Client: What chemical problem does this site on the Actinomycetes NAD(P)H-binding protein pose?

Consultant: It mixes aromatic and aliphatic surfaces with charged side chains and exposed backbone, so a binder must cover greasy patches without stranding polar groups. All structures and binding effects here are predictions; none is measured.

Client: The target is: MNAPDPTPTPAPDALSTGPLTAVTGASGALGGRVAARLARAGVPVRLLGRDPARLPDLPGADAAPPATYGDGEAMRRALAGAHTLFLVSAHESPDRVREHTTAVNAAVAAGVERIVYVSFLGAEPDATFTFARDHWDTEAHIRTADVRFTFLRDSWYLAGLPAMTGADGVLRGPGGDGRVAAVAHEDIADAATAVLLADTDATGPSHDGRTYELTGPVAFTLAEAADELSRVTGRTITYEPETREEAYASRAHYGAPDWEVAGWVTSYEAIAAGEMAAVSDAVPRLTGRPAMDLATYLRTHPDSYRHLLTEG

The starting minibinder is: SIEELYRELLELRASGDLSMEDMEDLRDRADGMDPEDRDEFLDLFNILRFFRFFFFGDDDDDDR

Structure prediction before any mutation:
Amino acid sequence: MNAPDPTPTPAPDALSTGPLTAVTGASGALGGRVAARLARAGVPVRLLGRDPARLPDLPGADAAPPATYGDGEAMRRALAGAHTLFLVSAHESPDRVREHTTAVNAAVAAGVERIVYVSFLGAEPDATFTFARDHWDTEAHIRTADVRFTFLRDSWYLAGLPAMTGADGVLRGPGGDGRVAAVAHEDIADAATAVLLADTDATGPSHDGRTYELTGPVAFTLAEAADELSRVTGRTITYEPETREEAYASRAHYGAPDWEVAGWVTSYEAIAAGEMAAVSDAVPRLTGRPAMDLATYLRTHPDSYRHLLTEG
Amino acid sequence: SIEELYRELLELRASGDLSMEDMEDLRDRADGMDPEDRDEFLDLFNILRFFRFFFFGDDDDDDR
Repeated sequence: MNAPDPTPTPAPDALSTGPLTAVTGASGALGGRVAARLARAGVPVRLLGRDPARLPDLPGADAAPPATYGDGEAMRRALAGAHTLFLVSAHESPDRVREHTTAVNAAVAAGVERIVYVSFLGAEPDATFTFARDHWDTEAHIRTADVRFTFLRDSWYLAGLPAMTGADGVLRGPGGDGRVAAVAHEDIADAATAVLLADTDATGPSHDGRTYELTGPVAFTLAEAADELSRVTGRTITYEPETREEAYASRAHYGAPDWEVAGWVTSYEAIAAGEMAAVSDAVPRLTGRPAMDLATYLRTHPDSYRHLLTEG
Repeated sequence: SIEELYRELLELRASGDLSMEDMEDLRDRADGMDPEDRDEFLDLFNILRFFRFFFFGDDDDDDR
């Protein structure tokens, strides 16, 4: 229901002024939420994605020509005239870091002055979660580029807890008794928007060179998550800890490549290792409101666990 | 068959061409299968959606 202003106002989109912000992944869960928030705030927005037909129709926003991260010439054309880039990470692949590096280099070549990059909590060269290493490598590249930056290191998403719970009612993985402070997409989008809008206000706080850890308000065990899922579904949902060997065996029947299964398994092992347990106050500091907890997420997102409901 | 849906999903994932339209088509075809086959496919579908949600229109909020 966020159609363009329906009033018979004779003025055009008078609130879309200032430097242009480009948003990658604008048809996706995070990019779309951020793009919509920026458009509502009157920031000029350019929407990037692989398929322009899927980009949202937002007041004061224009679609870029199609571009993929790994095509530097297309990316440079899509970013022409943009001052700020909100860079949502590419999907997982063996080429992900090269794709990110290409996109960052294209942004610098296009004259982009600032990159706000969506990274991951615990990004380090030897992070337990193998996909978090891609984020470290990308951060390292951005730090050496001639560009201002802010990194938003997301925790596990709250949405993952129902999604990873199988239809048999079992959440299984090598998470041990570790804790995770998982975060809502909405909170990430609000925090990212606050960071992006602050640069358009010369009196606002500087986020240059900052890394923010964006987490939920409470670190919980996977057993506690299963308990909450049991409450909302009315059935017994359980957490089954796995050894590493068991985790690979239970996922083998999908036929996915080894690197992809390793990412799935090590995402749990990062929890077991304590790498996901920190609770940051960055979300409330940036947004002015508490981060969403798991119970609230599940109550407000009943479709997230629809596959777990038994209807008789 | 469920094995055909697995292969198709993984092939689209590996090629980098998996779109939201593809995801919805695969979901719809799975919904037409027996419940046990549907549930088995959806477990993989949800794993991939969780790890890829930055580029797919995975909107947990219903329109109101």

What does step 1, p.Met20Gln/p.Asp43Ile/p.Leu48Ser on the binder, do?

Consultant: It ranks far worse. Met20 originally rests against target Arg54, Asp43 hydrogen-bonds to the target's Ala167 backbone, and Leu48 grazes its Trp264. Isoleucine cannot make that bond and serine offers little hydrophobic cover, but without a reliable pose the cause stays open.

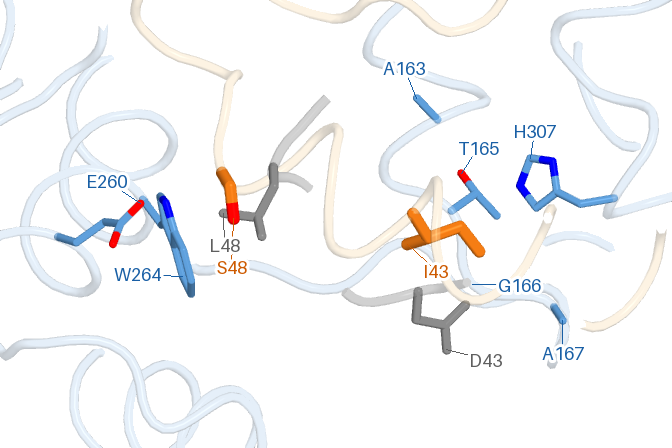
Binder p.Asp43Ile/p.Leu48Ser near target Ala167 and Trp264, with old side chains gray, new ones orange and target residues blue. Dashes in these pictures mark polar contacts in a single prediction; the text counts only contacts that most of the models share.

Client: And step 2, p.Leu44Ile/p.Phe51Leu/p.Phe54Ile?

Consultant: Predicted binding is greatly reduced. In the binder's third helix, Leu44 meets target Tyr254 and Trp264, Phe51 nestles among target Phe129, Phe131 and Trp264, and Phe54 reaches target Tyr157. The replacements remain hydrophobic, yet no trustworthy pose emerges, suggesting that shape matters too.

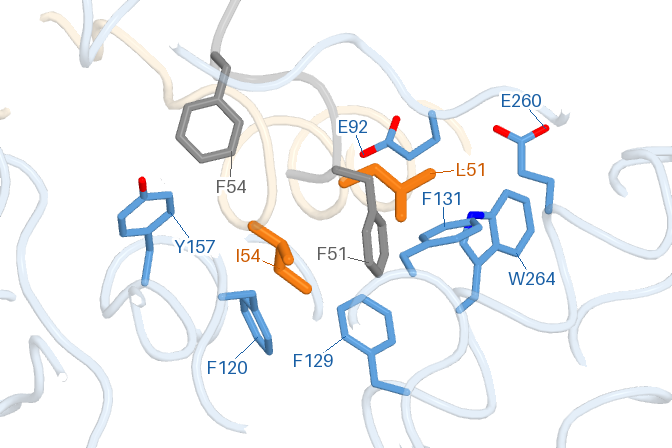
Binder p.Phe51Leu/p.Phe54Ile with target Phe129, Phe131, Tyr157 and Trp264.

Client: Step 3 is p.Gly16Glu/p.Asp43His/p.Asp58Glu.

Consultant: It is inferior by the score, and its placement is uncertain. The binder's Gly16 loop bonds through its backbone to target Arg50, while Asp58 has no stable partner. Losing glycine's flexibility or Asp43's carboxylate could be responsible.

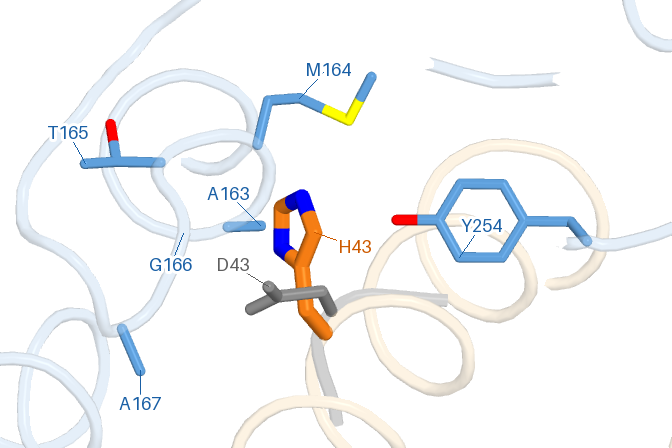
Binder p.Asp43His near target Gly166 and Ala167.

Client: What about step 4, p.Leu48Glu/p.Asp60Asn/p.Arg64Lys?

Consultant: The predicted effect is strongly negative, with no dependable pose. The tail substitutions are mild, at positions touching target His301 and brushing target Thr300. I suspect the new carboxylate at 48, near target Glu260 and Trp264, though it is not tested alone.

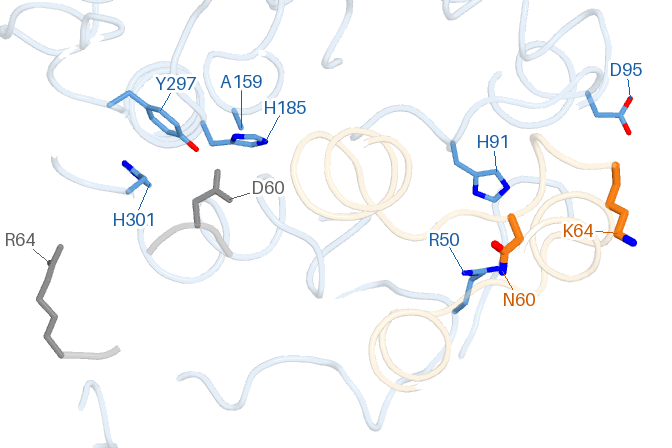
Binder p.Asp60Asn/p.Arg64Lys overlaid on the earlier pose, with target His185, Tyr297 and His301.

Client: How does step 5, p.Asp39Glu/p.Leu44Met/p.Phe50Ile, fare?

Consultant: It ranks much worse. Asp39 sits against target Ala167, and Phe50 lies across target Trp156, Tyr157, Gly160 and Met164. Branched isoleucine may fit there less well than a flat ring, and methionine reshapes the contact at 44, but no clear pose confirms either explanation.

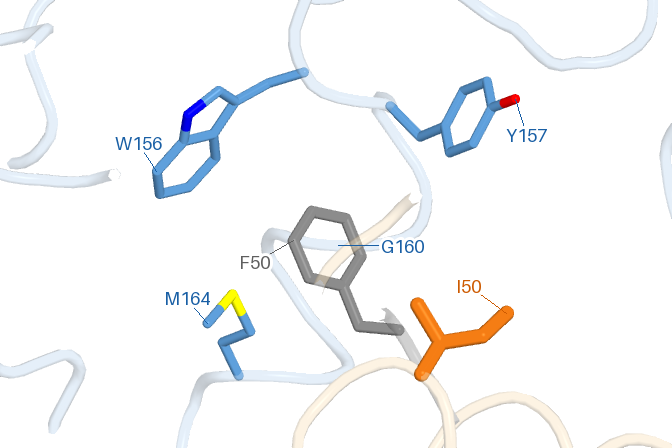
Binder p.Phe50Ile with target Trp156, Tyr157, Gly160 and Met164.

Client: And step 6, p.Met20Ile/p.Glu21Tyr/p.Leu48His?

Consultant: It is predicted to weaken binding sharply, leaving the arrangement unresolved. Met20 and Glu21, in the binder's second helix, both engage target Arg54, and tyrosine cannot keep Glu21's salt bridge. Leu48 also becomes more polar again, so the blame cannot be assigned.

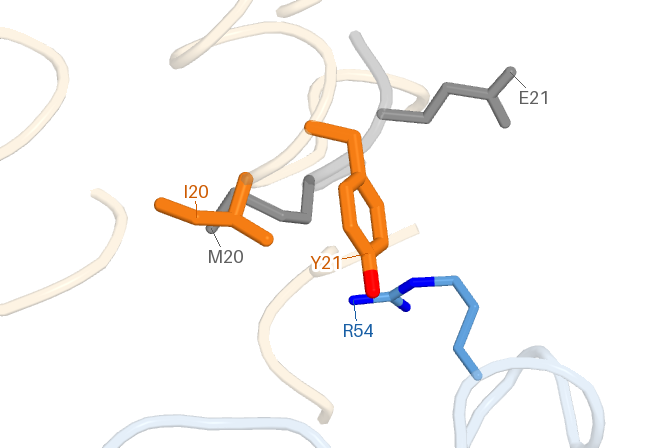
Binder p.Glu21Tyr/p.Met20Ile beside target Arg54.

Client: Step 7 is p.Arg13Lys/p.Phe55Gln.

Consultant: Predicted binding is improved, making this the running best. Lys13, in the first helix, keeps arginine's salt bridge to target Glu260 but drops its bonds to target Glu92. Phe55 lies against target Ser89, Ala90 and His91, whereas Gln55 hydrogen-bonds to His91. An amide may suit that polar edge, although the two substitutions share the credit.

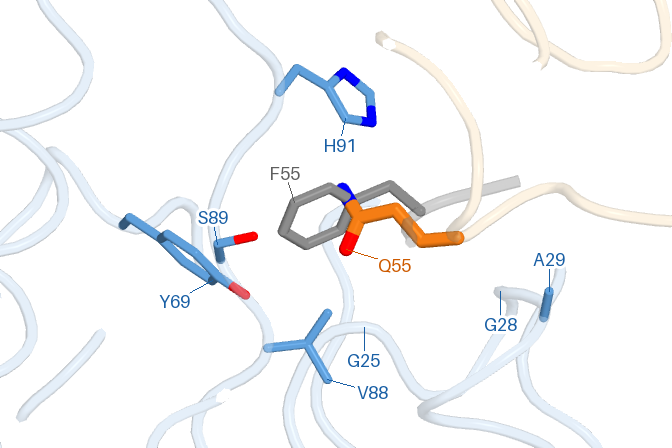
Binder p.Phe55Gln near target Ser89 and His91.

Client: On that background, what does step 8, p.Leu44Phe/p.Phe50Gly/p.Phe56Thr, do?

Consultant: It is far inferior by the score, with no convincing pose. Glycine removes the ring covering target Trp156 and Met164, threonine replaces the ring against target His91, and phenylalanine may crowd position 44. Any of these could contribute.

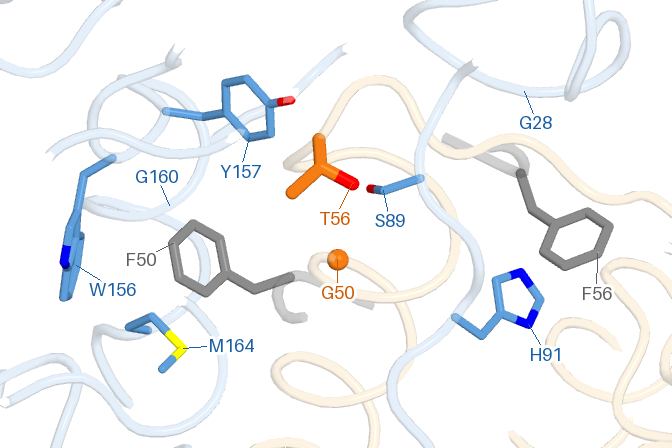
Binder p.Phe56Thr/p.Phe50Gly overlaid on the earlier pose, with target His91, Trp156 and Met164.

Client: And step 9, p.Phe51His/p.Asp63Lys?

Consultant: The predicted effect is heavily negative, and the binder cannot be placed reliably. Histidine brings polarity into the target's pocket of Phe129, Phe131 and Trp264, while lysine reverses a tail charge that has no lasting partner. This pair cannot separate those effects.

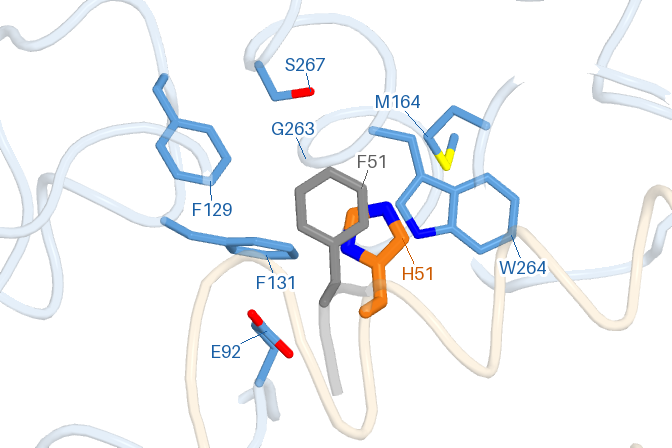
Binder p.Phe51His among target Phe129, Phe131 and Trp264.

Client: What comes of step 10, p.Tyr6Phe/p.Glu40Asp/p.Asp62Gln?

Consultant: It ranks better and becomes the running best. Phe6 retains tyrosine's contacts with target His253 and Tyr254. Glu40 only skims those residues, but Asp40 hydrogen-bonds to both, so the shorter side chain plausibly positions its carboxylate better. Position 62 stays unengaged, and none of the substitutions is isolated.

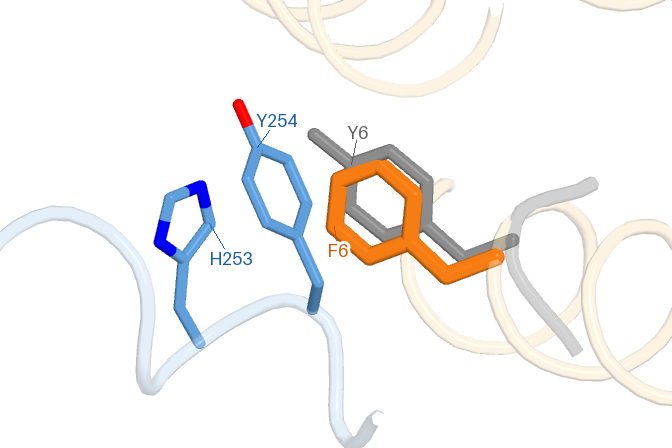
Binder p.Tyr6Phe against target His253 and Tyr254.

Client: Step 11 is p.Phe53Gly/p.Phe54Glu.

Consultant: Predicted binding is essentially unchanged, so the step 10 design stays. Gly53 gives up contacts with target Tyr157, Ala159 and His185, and Glu54 leaves Tyr157 too. The binder's Phe50 now touches that tyrosine, perhaps compensating. Neither removed ring appears essential here.

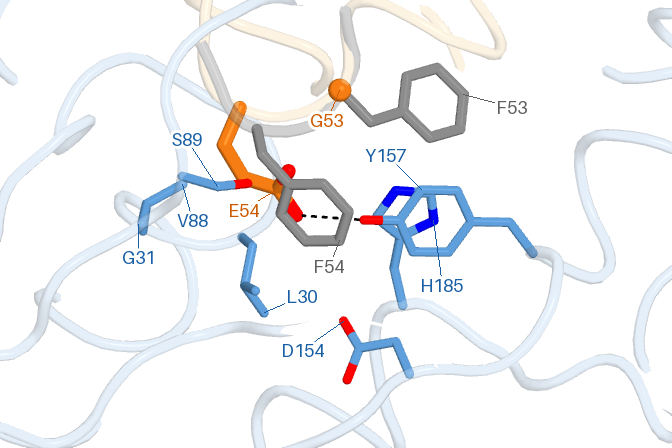
Binder p.Phe54Glu/p.Phe53Gly near target Tyr157 and His185.

Client: And step 12, p.Phe51His/p.Phe53Gly/p.Phe54Glu?

Consultant: It ranks about level with the running best and is not kept. In a shifted pose, Gly53 has little contact, Glu54 meets target Tyr157, and His51 retains target Phe129 and Trp264 while losing Phe131. Comparison with step 11 shows that histidine is tolerated here, so its polarity alone cannot explain step 9.

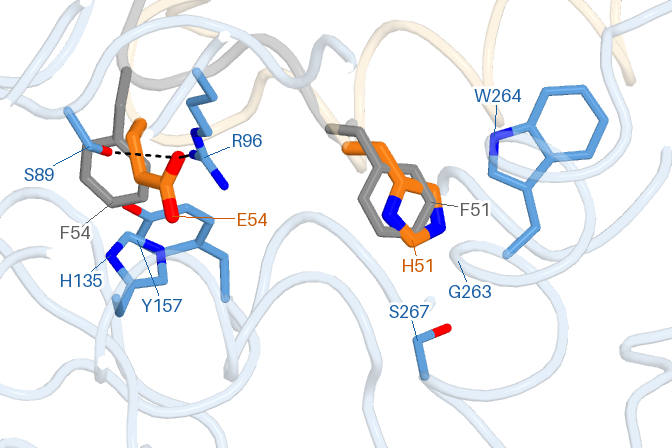
Binder p.Phe54Glu/p.Phe51His with target Tyr157, Trp264 and Ser267.

Client: How about step 13, p.Phe51Tyr/p.Phe54Ser?

Consultant: This is predicted to weaken binding. Tyr51 keeps the aromatic contacts and hydrogen-bonds to target Ser267, while Ser54 trades target Tyr157 for a bond to the Ser89 backbone. However, the pose moves, binder Gln55 loses its bond to the target's His91 backbone, and binder Arg27 approaches target Arg306. Repulsion and displacement may outweigh the new bonds.

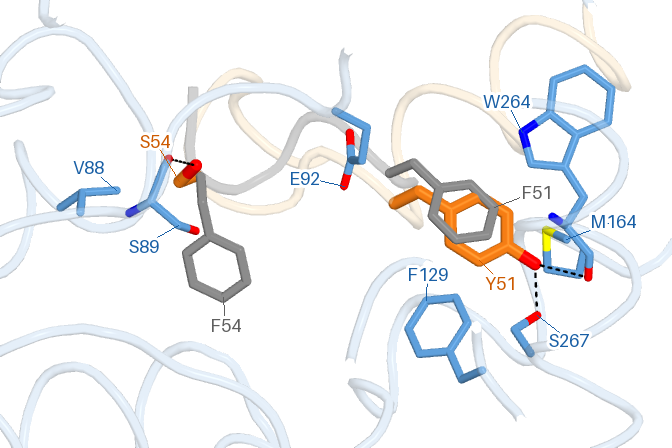
Binder p.Phe51Tyr/p.Phe54Ser with target Ser89, Trp264 and Ser267.

Client: Step 14 is p.Phe54Val/p.Gln55Asn.

Consultant: The predicted effect is roughly neutral, leaving the running best in place. The binder shifts, Val54 loses target Tyr157, and the shorter Asn55 gives up hydrogen bonds to target His91, merely brushing target Ala29 and its neighbours. The contacts do not explain why this costs so little.

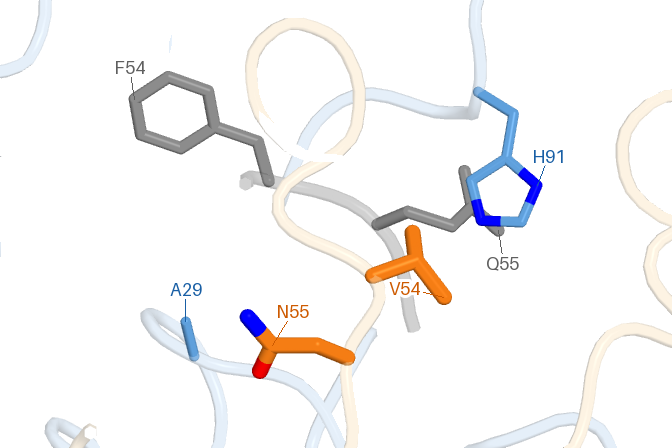
Binder p.Gln55Asn/p.Phe54Val near target Ala29 and His91, with the old binder overlaid on the new pose.

Client: And step 15, p.Leu44His/p.Phe50Tyr/p.Phe53Glu?

Consultant: It ranks far worse, without a credible pose. Histidine puts polarity against target Tyr254 and Trp264, tyrosine's hydroxyl may not fit near target Gly160, and glutamate replaces a ring beside target Tyr157 with a charge. Since position 53 can lose its ring, I lean toward the first two explanations.

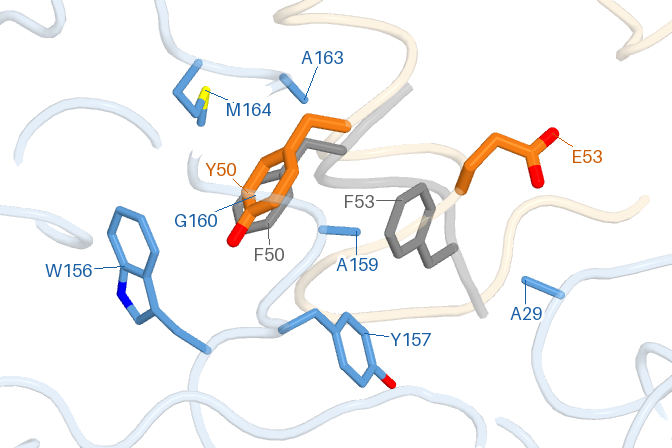
Binder p.Phe50Tyr/p.Phe53Glu with target Trp156, Tyr157 and Gly160.

Client: What does step 16, p.Phe50His/p.Arg52Asn/p.Asp59Glu, do?

Consultant: It is superior by the score and is carried forward. His50 preserves the contacts with target Trp156, Gly160 and Met164. Arg52 sits near the like charge of target Arg50, whereas Asn52 touches target His91 and hydrogen-bonds to the side chain and backbone of target Glu92. Position 59 stays peripheral. Exchanging repulsion for hydrogen bonds is a plausible cause, though untested alone.

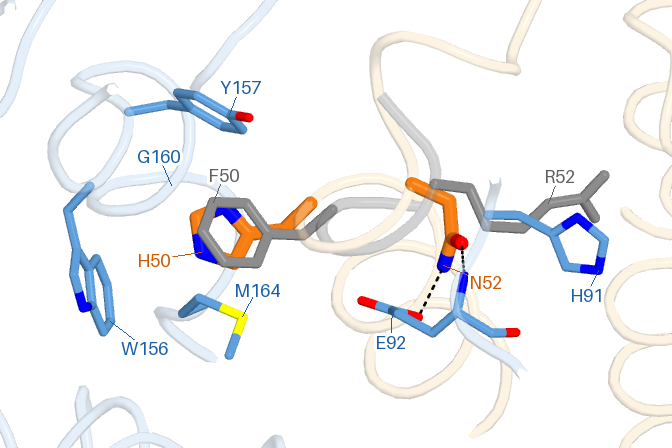
Binder p.Phe50His/p.Arg52Asn with target His91, Glu92, Trp156 and Met164.

Client: Which design is best overall?

Consultant: The one combining steps 7, 10 and 16. It ranks far better than the start, with a confidently predicted interface. Its sequence is: SIEELFRELLELKASGDLSMEDMEDLRDRADGMDPEDRDDFLDLFNILRHFNFFQFGDEDDQDR

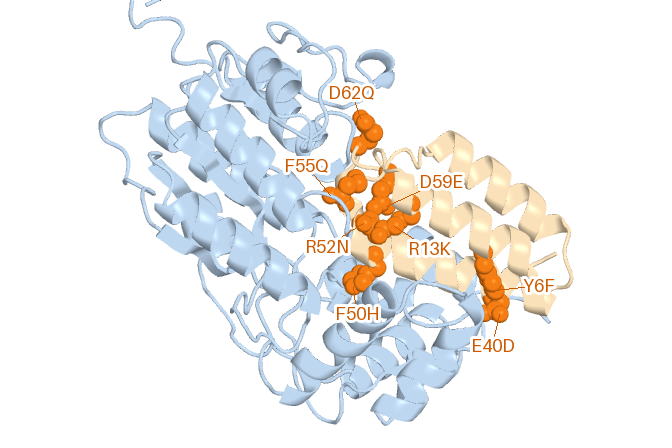
The final complex, with the target pale blue, the binder pale orange and side chains differing from the start as orange spheres.

Client: So what does this target want?

Consultant: The predictions favor a hydrophobic face on the binder's third helix, with Leu44, Ile47 and Leu48 against target Trp264. They favor a compact flat ring at 50, histidine or phenylalanine, over target Trp156 and Met164, and phenylalanine at 51 between target Phe129, Phe131 and Trp264.

Around that core, they favor well-placed polar groups: Asp40 for target His253 and Tyr254, Lys13 for target Glu92 and Glu260, and neutral amides at 52 and 55 for the target's Ser89 to Glu92 stretch. Binder Phe6 adds cover on target Tyr254, while positions 53 and 54 are more forgiving.

The predictions argue against positive charges near the target's arginines, polar residues at 48 and replacing Leu44. Those warnings come from combined substitutions, and Leu44 always changes alongside position 50 or 51, so they remain inferences.